# Designing a minibinder against thioredoxin

The target is thioredoxin from Wolinella succinogenes.

Target sequence: MRFFGVGAALFLALWLGGCNPQGVALGESAPEISTKNLQGEAVKLENYRGKAVVLRFWAKGCASCVKEMPFLEELWREHEEELVILAINAQDSSREMEAFKEQYHLGYPLLKDDLDITTKRYGVVAIPTMFLIDKEGRLRDKIYGEQPWASTRGRILGIL

Starting binder sequence: SEEEEKEIEEAVKFLEKFLSEEELEEIRKWAGNKISFLYAAFLFVAERIKEGGGKNSEKYKEILEVLAKLLKKYKTYRGFPEAILEELEQ

This is the structural model for those sequences.
């Protein structure tokens, strides 16, 4: 005689707030990143609790991304005890990014998003795009496209 | 350093002499301090040359050469002026 196994369906998913298929919601915990530094080591947002984090999506072929880099480098150096910049690239090879970092003397991390996992998780559809994350790991702001640097600078300083 | 501060100040005065107040106000939107103002000025002038330059083309080229030479001395900006100038020459 065969038993009719009725698996109890766990309805715990019904108690979760809605999904965020388009990316991230302001005021909530920023989604974890799935990126590697140029040495192939995993880099995670949780490692930077206690500091404000800028996630910056870029590529070397993005002229407006590149033009903004010296402004970001200078701001980061002025505040490096309380600010981290994580520059996420889904398009260029690690070798290309390493050459770029050396050529332009960039001090902040360049991170590879090999499978577009983090790019898709954050709902990034165009670059440059920047996410501002506070010291508790909460998403506070999202900056689309090229903006006057004085404006972007002020928004970054506002989350320190 | 004190030497760097004086050099930056002289470059700012140079720009104020040759650029209009309207141009300077637009450039200031992109700057957070005096050295970033010089880089923003470089970007502004390069953009004007890319758009055709007009009758200001020779003035703008002179400004770019002065600023590129200066910015090359500062690690944060080293390499960027050259890349932008190379793009203009395509």
């Amino acid at each position: 005689m065969r038993f009719f196994g009725v698996g109890a369906a766990l309805f715990l998913a019904l108690w979760l707030g809605g999904c965020n298929p388009q990316g991230v919601a302001l005021g909530e915990s920023a989604p974890e990143i799935s990126t590697k530094n140029l040495q192939g080591e995993a880099v995670k947002l949780e490692n930077y609790r206690g500091k404000a984090v800028v996630l910056r999506f870029w590529a070397k072929g993005c002229a407006s991304c590149v033009k903004e880099m010296p402004f970001l480098e200078e701001l980061w150096r002025e505040h490096e005890e309380e600010l981290v910049i994580l520059a996420i690239n889904a398009q260029d090879s690690s070798r290309e990014m390493e050459a770029f970092k050396e050529q332009y003397h960039l001090g902040y991390p360049l991170l590879k998003d090999d499978l577009d996992i983090t790019t898709k998780r954050y709902g990034v559809v165009a670059i440059p795009t920047m996410f501002l994350i506070d010291k508790e790991g909460r998403l506070r702001d999202k900056i689309y496209g090229e903006q006057p640097w004085a404006s972007t600078r002020g928004r970054i300083l506002g989350i320190l | 350093s004190e030497e760097e501060e004086k050099e930056i100040e002289e470059a700012v005065k140079f720009l104020e002499k040759f650029l209009s107040e309207e141009e300077l106000e637009e450039i200031r939107k992109w700057a957070g301090n005096k050295i970033s103002f010089l880089y923003a000025a470089f970007l502004f002038v390069a953009e004007r040359i890319k758009e055709g330059g007009g009758k200001n083309s020779e003035k703008y080229k002179e400004i770019l050469e002065v600023l590129a030479k200066l910015l090359k001395k500062y690690k944060t900006y080293r390499g960027f002026p050259e890349a932008i100038l190379e793009e203009l020459e395509q």

Every structure and binding effect here is a model's prediction, and none is an experimental finding.

## Round 1

The binder with tyrosine 39 to leucine is predicted to underperform the working design, which for now is our starting sequence. Tyr39, in the binder's third helix, rests against the target's Pro70 and Phe71 and hydrogen bonds to the backbone of its Lys67. Leucine has neither the ring nor the hydroxyl, which may be why the variant finds no reliable binding position.

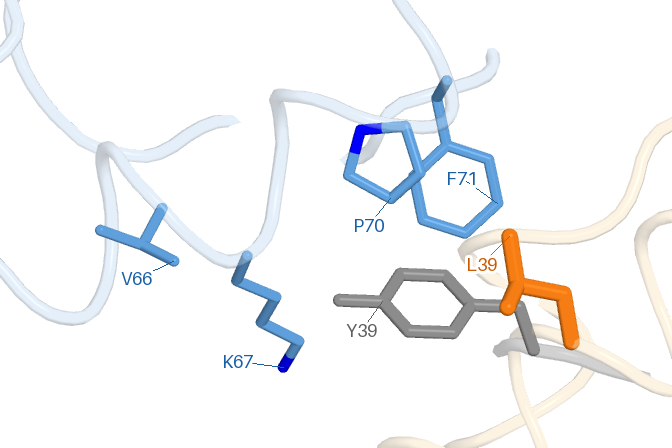
Tyrosine 39 to leucine near target Lys67, Pro70 and Phe71, with the old side chain gray, the new one orange and target residues blue. Each close-up shows one of several predicted models, with close polar atoms joined by dashes; the text counts only contacts that most of the models share.

## Round 2

Benchmarked against the working design, the variant with arginine 78 to leucine and glutamate 87 to isoleucine ranks lower for predicted binding. In the binder's fifth helix, Arg78 lies against target His105, while Glu87 just grazes target Ala63. With both charges replaced by hydrophobic groups, the complex becomes uncertain, and we cannot say which substitution is responsible.

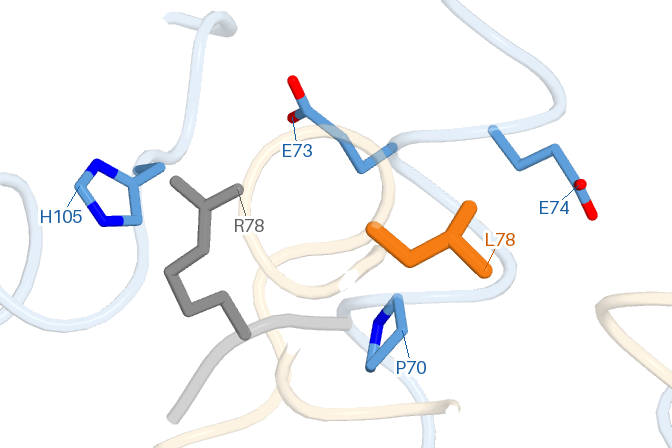
Arginine 78 to leucine, with target Pro70, Glu73, Glu74 and His105.

## Round 3

Scoring alanine 31 to leucine, tyrosine 39 to phenylalanine, glycine 79 to alanine and phenylalanine 80 to methionine together suggests poorer binding. Binder Ala31 and Gly79 only brush the target, but Phe80 covers a hydrophobic patch formed by target Val66, Met69, Pro70 and Tyr104. Losing that ring or the Tyr39 hydroxyl could matter, though we have no trustworthy pose to inspect.

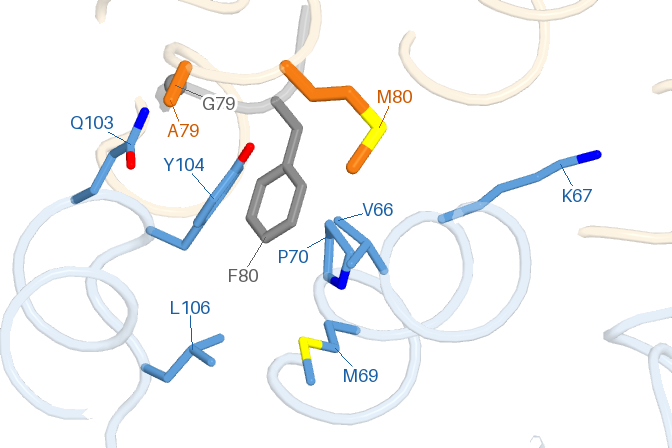
Phenylalanine 80 to methionine and glycine 79 to alanine, near target Val66, Met69, Pro70 and Tyr104.

## Round 4

The binder with alanine 83 to phenylalanine is predicted to outbind the working design by a wide margin. The small alanine, in the fifth helix, hardly reaches target Tyr104, whereas the new ring settles against target Ala63 and Val66. It probably buries more of the hydrophobic surface beside binder Phe80. We carry this substitution forward.

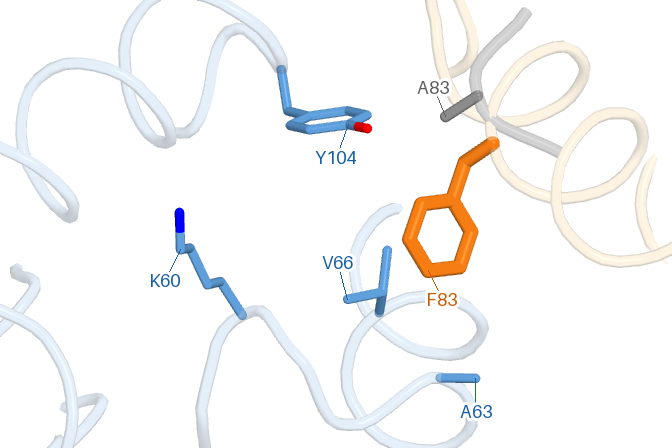
Alanine 83 to phenylalanine, with target Lys60, Ala63, Val66 and Tyr104.

## Round 5

Against the working design, the glutamate 87 to aspartate variant ranks higher for predicted binding, and we keep it. The shorter acid still grazes target Ala63 and now also target Lys67, whose positive charge may suit it. Meanwhile, binder Lys29 loses a backbone hydrogen bond to target Ala150, and binder Trp30 leaves target Glu146. These contacts do not clearly explain the gain.

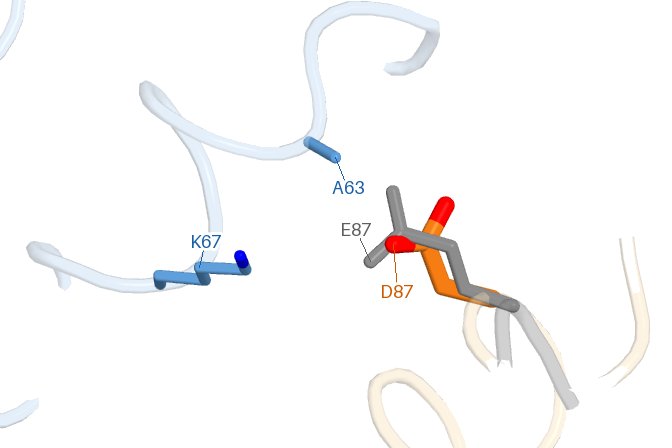
Glutamate 87 to aspartate, beside target Ala63 and Lys67.

## Round 6

Scoring tryptophan 30 to asparagine with threonine 76 to arginine suggests better binding. In the binder's second helix, Trp30 leans on target Phe71, Pro148 and Trp149. Asparagine keeps the Trp149 contact and hydrogen bonds to the backbone of Trp149 and Ala150. Binder loop residue 76 moves from target Pro70 and Glu73 to Glu74, although its new charge sits near the target's positive Arg77. Either substitution could be helping, and both stay.

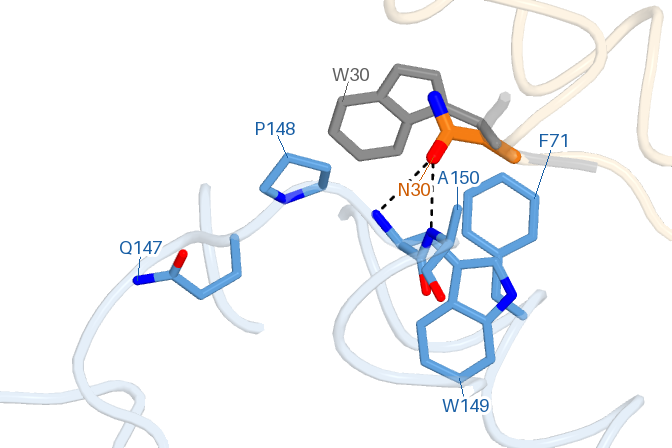
Tryptophan 30 to asparagine, with target Phe71, Pro148, Trp149 and Ala150.

## Round 7

The binder with phenylalanine 80 to lysine is predicted to fall far short of the working design. We have replaced the ring on target Val66, Met69, Pro70 and Tyr104 with a flexible, charged chain, and no dependable pose emerges. Burying a charge on that hydrophobic patch is likely to be costly.

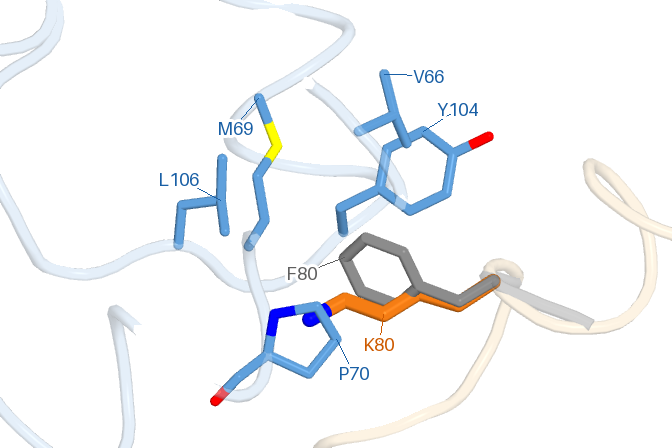
Phenylalanine 80 to lysine, with target Val66, Met69, Pro70 and Tyr104.

## Round 8

Benchmarked against the working design, the variant with isoleucine 27 to valine and glycine 79 to proline ranks far lower for predicted binding. Binder residue 27 has no lasting target contact in either form. Proline presses on target Tyr104, which glycine only skims, but binder Leu43 leaves target Lys67 and binder Asp87 leaves target Ala63. Proline may distort the fifth helix, though the valine could also disturb the binder's own packing.

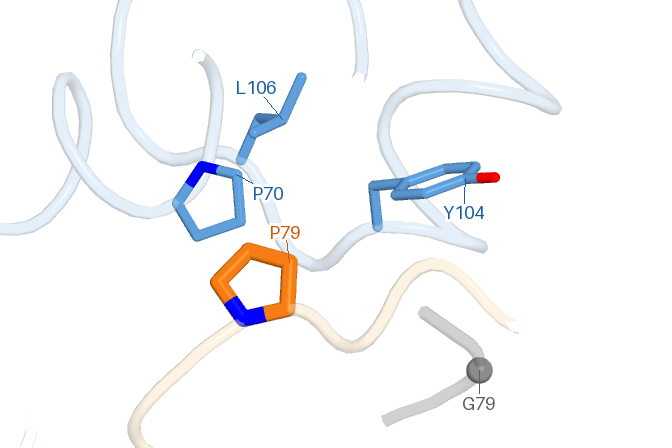
Glycine 79 to proline, near target Pro70, Tyr104 and Leu106.

## Round 9

Scoring glycine 32 to serine, serine 36 to leucine, leucine 70 to valine and glutamate 89 to lysine together suggests better binding. Ser32, in a binder loop, gains a hydrogen bond to target Glu78. In the third helix, Leu36 fits against target Pro70, Phe71 and Glu74, where serine made only glancing contact. Binder residues 70 and 89 have no consistent target contact. Elsewhere, target Glu74 gains a salt bridge from binder Arg76 and a hydrogen bond from binder Tyr77. We adopt all four substitutions, without knowing each one's share.

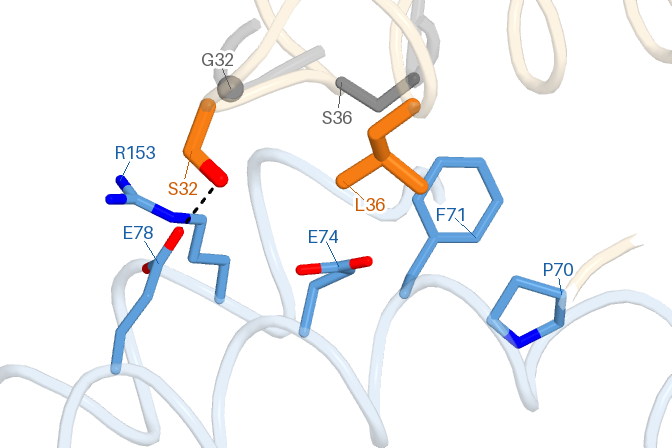
Serine 36 to leucine and glycine 32 to serine, with target Pro70, Phe71, Glu74 and Glu78.

## Round 10

The binder with tyrosine 77 to tryptophan and phenylalanine 83 to tyrosine is expected to bind less well than the working design. Tryptophan, in a binder loop, stays on target Pro70 but lies against Glu74 without tyrosine's hydrogen bond. Binder Tyr83 keeps target Ala63 and Val66, adding Tyr104 and a hydrogen bond to the Lys60 backbone. The lost bond may outweigh those additions, but the substitutions are not separated.

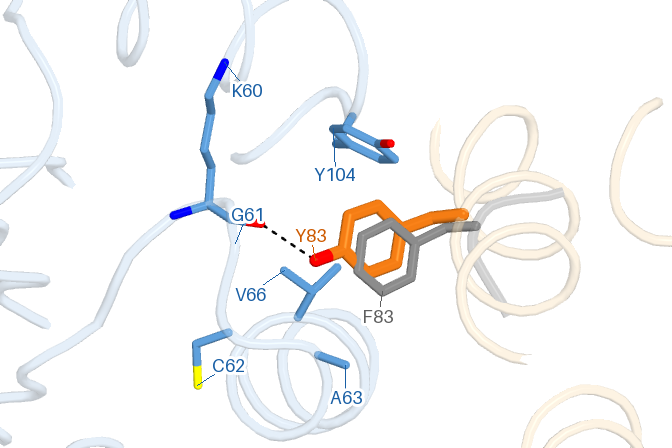
Phenylalanine 83 to tyrosine, with target Lys60, Ala63, Val66 and Tyr104.

## Round 11

Against the working design, the leucine 43 to isoleucine variant ranks about equally for predicted binding. This third-helix residue keeps its contact with target Lys67 but lets go of Phe71, and binder Asp87 loses the salt bridge it has by now formed with Lys67. The site seems to tolerate either hydrophobic shape. We stay with leucine.

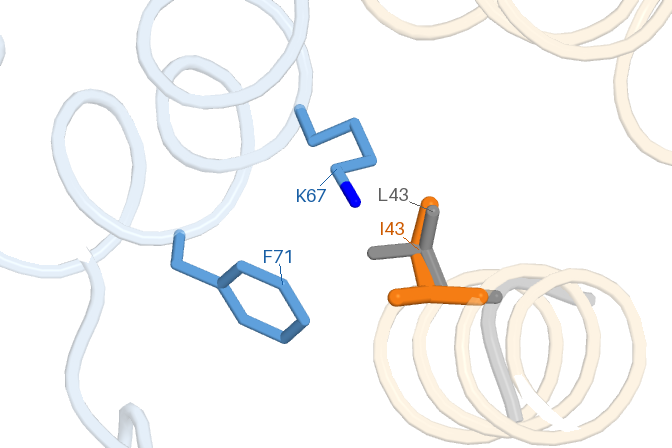
Leucine 43 to isoleucine, beside target Lys67 and Phe71.

## Round 12

Scoring leucine 36 to asparagine with arginine 76 to glutamine suggests poorer binding. Binder Asn36 still meets target Phe71 and hydrogen bonds to Glu74, but gives up Pro70. Neutral Gln76 cannot keep the salt bridge to target Glu74, and binder Ser32 loses its bond to target Glu78. The new hydrogen bond apparently does not repay these losses.

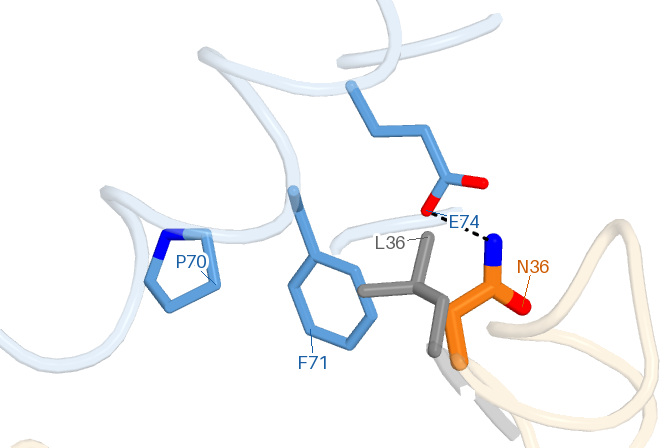
Leucine 36 to asparagine, with target Pro70, Phe71 and Glu74.

## Round 13

The binder with tyrosine 39 to phenylalanine and aspartate 87 to arginine is predicted to underperform the working design. Phenylalanine preserves the ring contacts with target Pro70 and Phe71 but has no hydroxyl for the Lys67 backbone. Arginine replaces the acid paired with target Lys67 and only brushes Ala63. Both substitutions remove a polar link to the same lysine, so either could account for the drop.

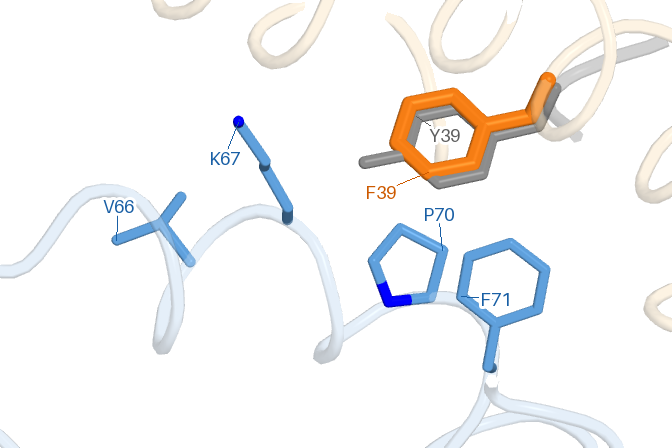
Tyrosine 39 to phenylalanine, with target Val66, Lys67, Pro70 and Phe71.

## Round 14

Benchmarked against the working design, the variant with lysine 75 to histidine and phenylalanine 80 to tyrosine ranks about level for predicted binding. Histidine, in a binder loop, stays against target His105 and adds a hydrogen bond involving the backbone. Binder Tyr80 covers the same hydrophobic patch as phenylalanine, suggesting that the ring is what counts. We keep neither.

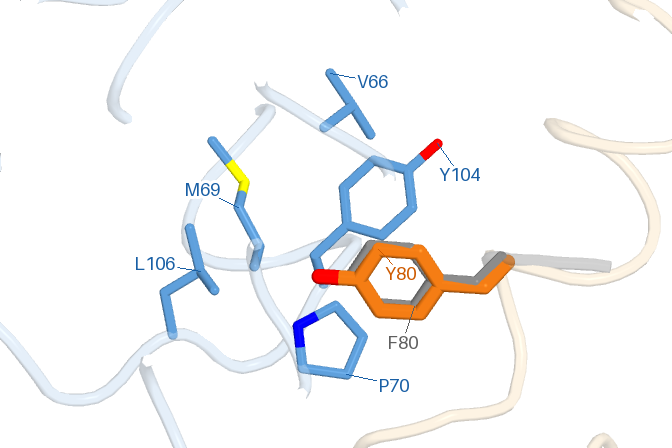
Phenylalanine 80 to tyrosine, with target Val66, Met69, Pro70 and Tyr104.

## Round 15

Scoring lysine 75 to tyrosine with isoleucine 84 to threonine suggests much poorer binding. Binder residue 75 leaves target His105 for Pro70, and the smaller, polar Thr84 in the fifth helix loses isoleucine's contact with target Lys67. Binder Asn33 and Tyr77 also lose their hydrogen bonds to target Glu74, so the disturbance seems to spread beyond the substituted sites.

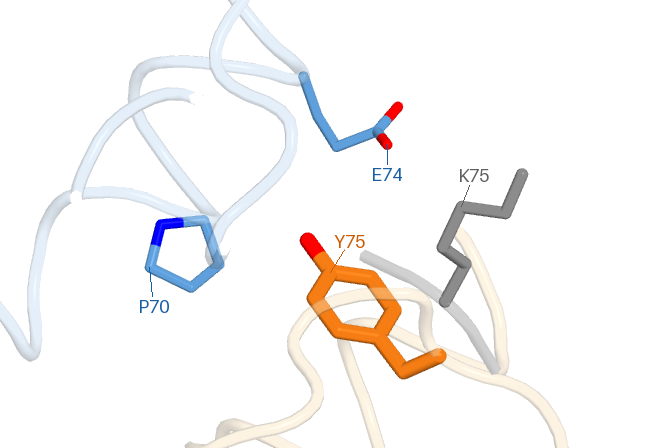
Lysine 75 to tyrosine, near target Pro70 and Glu74.

## Round 16

The binder with asparagine 30 to leucine is predicted to roughly match the working design. Leucine gives up the hydrogen bond to the target's Ala150 backbone and instead nestles against Trp149 and Ala150. Hydrophobic contact appears to be a fair exchange here, and asparagine stays.

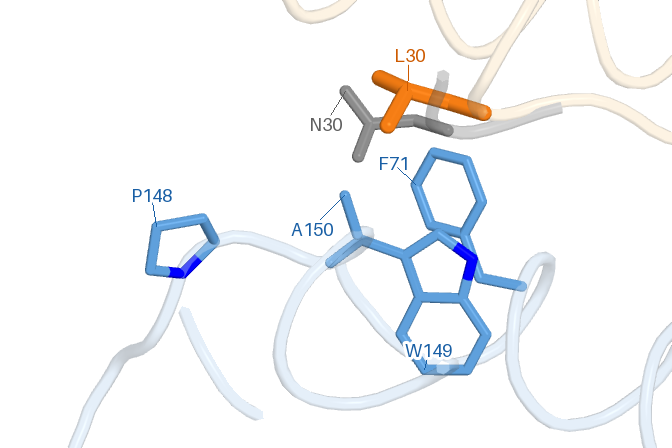
Asparagine 30 to leucine, with target Pro148, Trp149 and Ala150.

## Round 17

Against the working design, the variant with leucine 36 to serine and isoleucine 84 to leucine ranks lower for predicted binding. Binder Leu84 maintains the contact with target Lys67, but Ser36 loses target Pro70 and scarcely reaches Phe71 and Glu74. Binder Arg76 also loses its salt bridge. Reduced packing at position 36 is a plausible cause, consistent with round 12, though neither round isolates it.

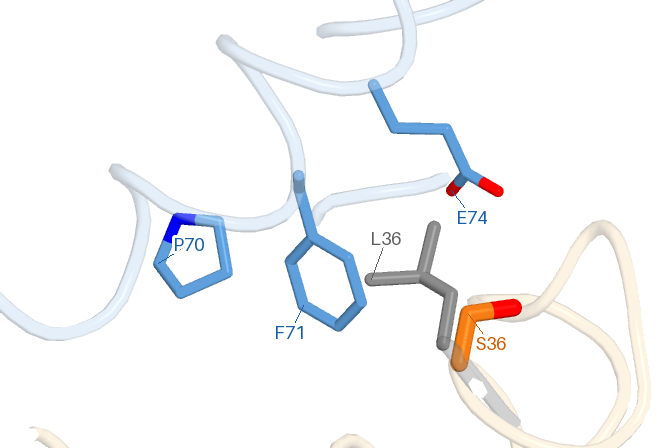
Leucine 36 to serine, with target Pro70, Phe71 and Glu74.

## Round 18

Scoring lysine 75 to tyrosine on its own suggests much poorer binding. The tyrosine again trades target His105 for Pro70. Binder Tyr77 shifts toward target Glu73 and His105, binder Leu36 loses Pro70, and the salt bridge from binder Arg76 to target Glu74 breaks. So this substitution is enough for a large predicted loss without Thr84, probably because the bulky ring rearranges the loop.

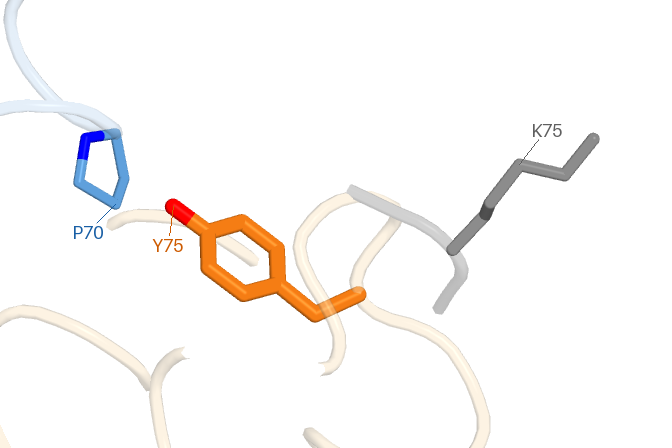
Lysine 75 to tyrosine, beside target Pro70.

## What this target asks of a binder

Our best design comes from round 9 and retains the substitutions from rounds 4, 5 and 6. Its interface is confidently modelled, and it is predicted to bind far better than the starting sequence.

Final binder sequence: SEEEEKEIEEAVKFLEKFLSEEELEEIRKNASNKILFLYAAFLFVAERIKEGGGKNSEKYKEILEVLAKVLKKYKRYRGFPEFILEDLKQ

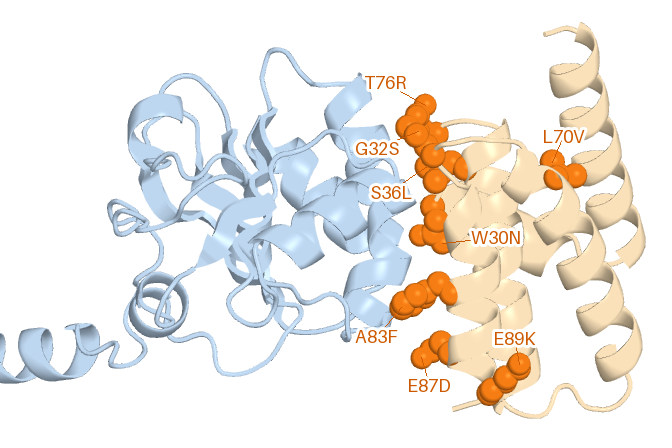
The final complex, with the target pale blue, the binder pale orange and side chains that differ from the start as orange spheres.

The predictions favor aromatic rings at binder positions 80 and 83, covering the target's Ala63, Val66, Met69, Pro70 and Tyr104. Next to them, they favor tyrosine at 39, with its ring on target Pro70 and Phe71 and its hydroxyl available to the Lys67 backbone, and aliphatic side chains at 36, 43 and 84.

Around that core, the favored design offers polar partners: Asn33, Arg76 and Tyr77 for target Glu74, Ser32 for target Glu78, and Asp87 for target Lys67. Much of this support comes from combined substitutions, so individual contributions remain uncertain. Binder position 30 accepts asparagine or leucine, and position 75 appears to suit lysine or histidine against target His105.

The predictions argue most clearly against lysine at binder position 80, tyrosine at 75 and leucine at 39. More tentatively, they discourage proline at 79, small polar residues at 36 and a positive charge at 87.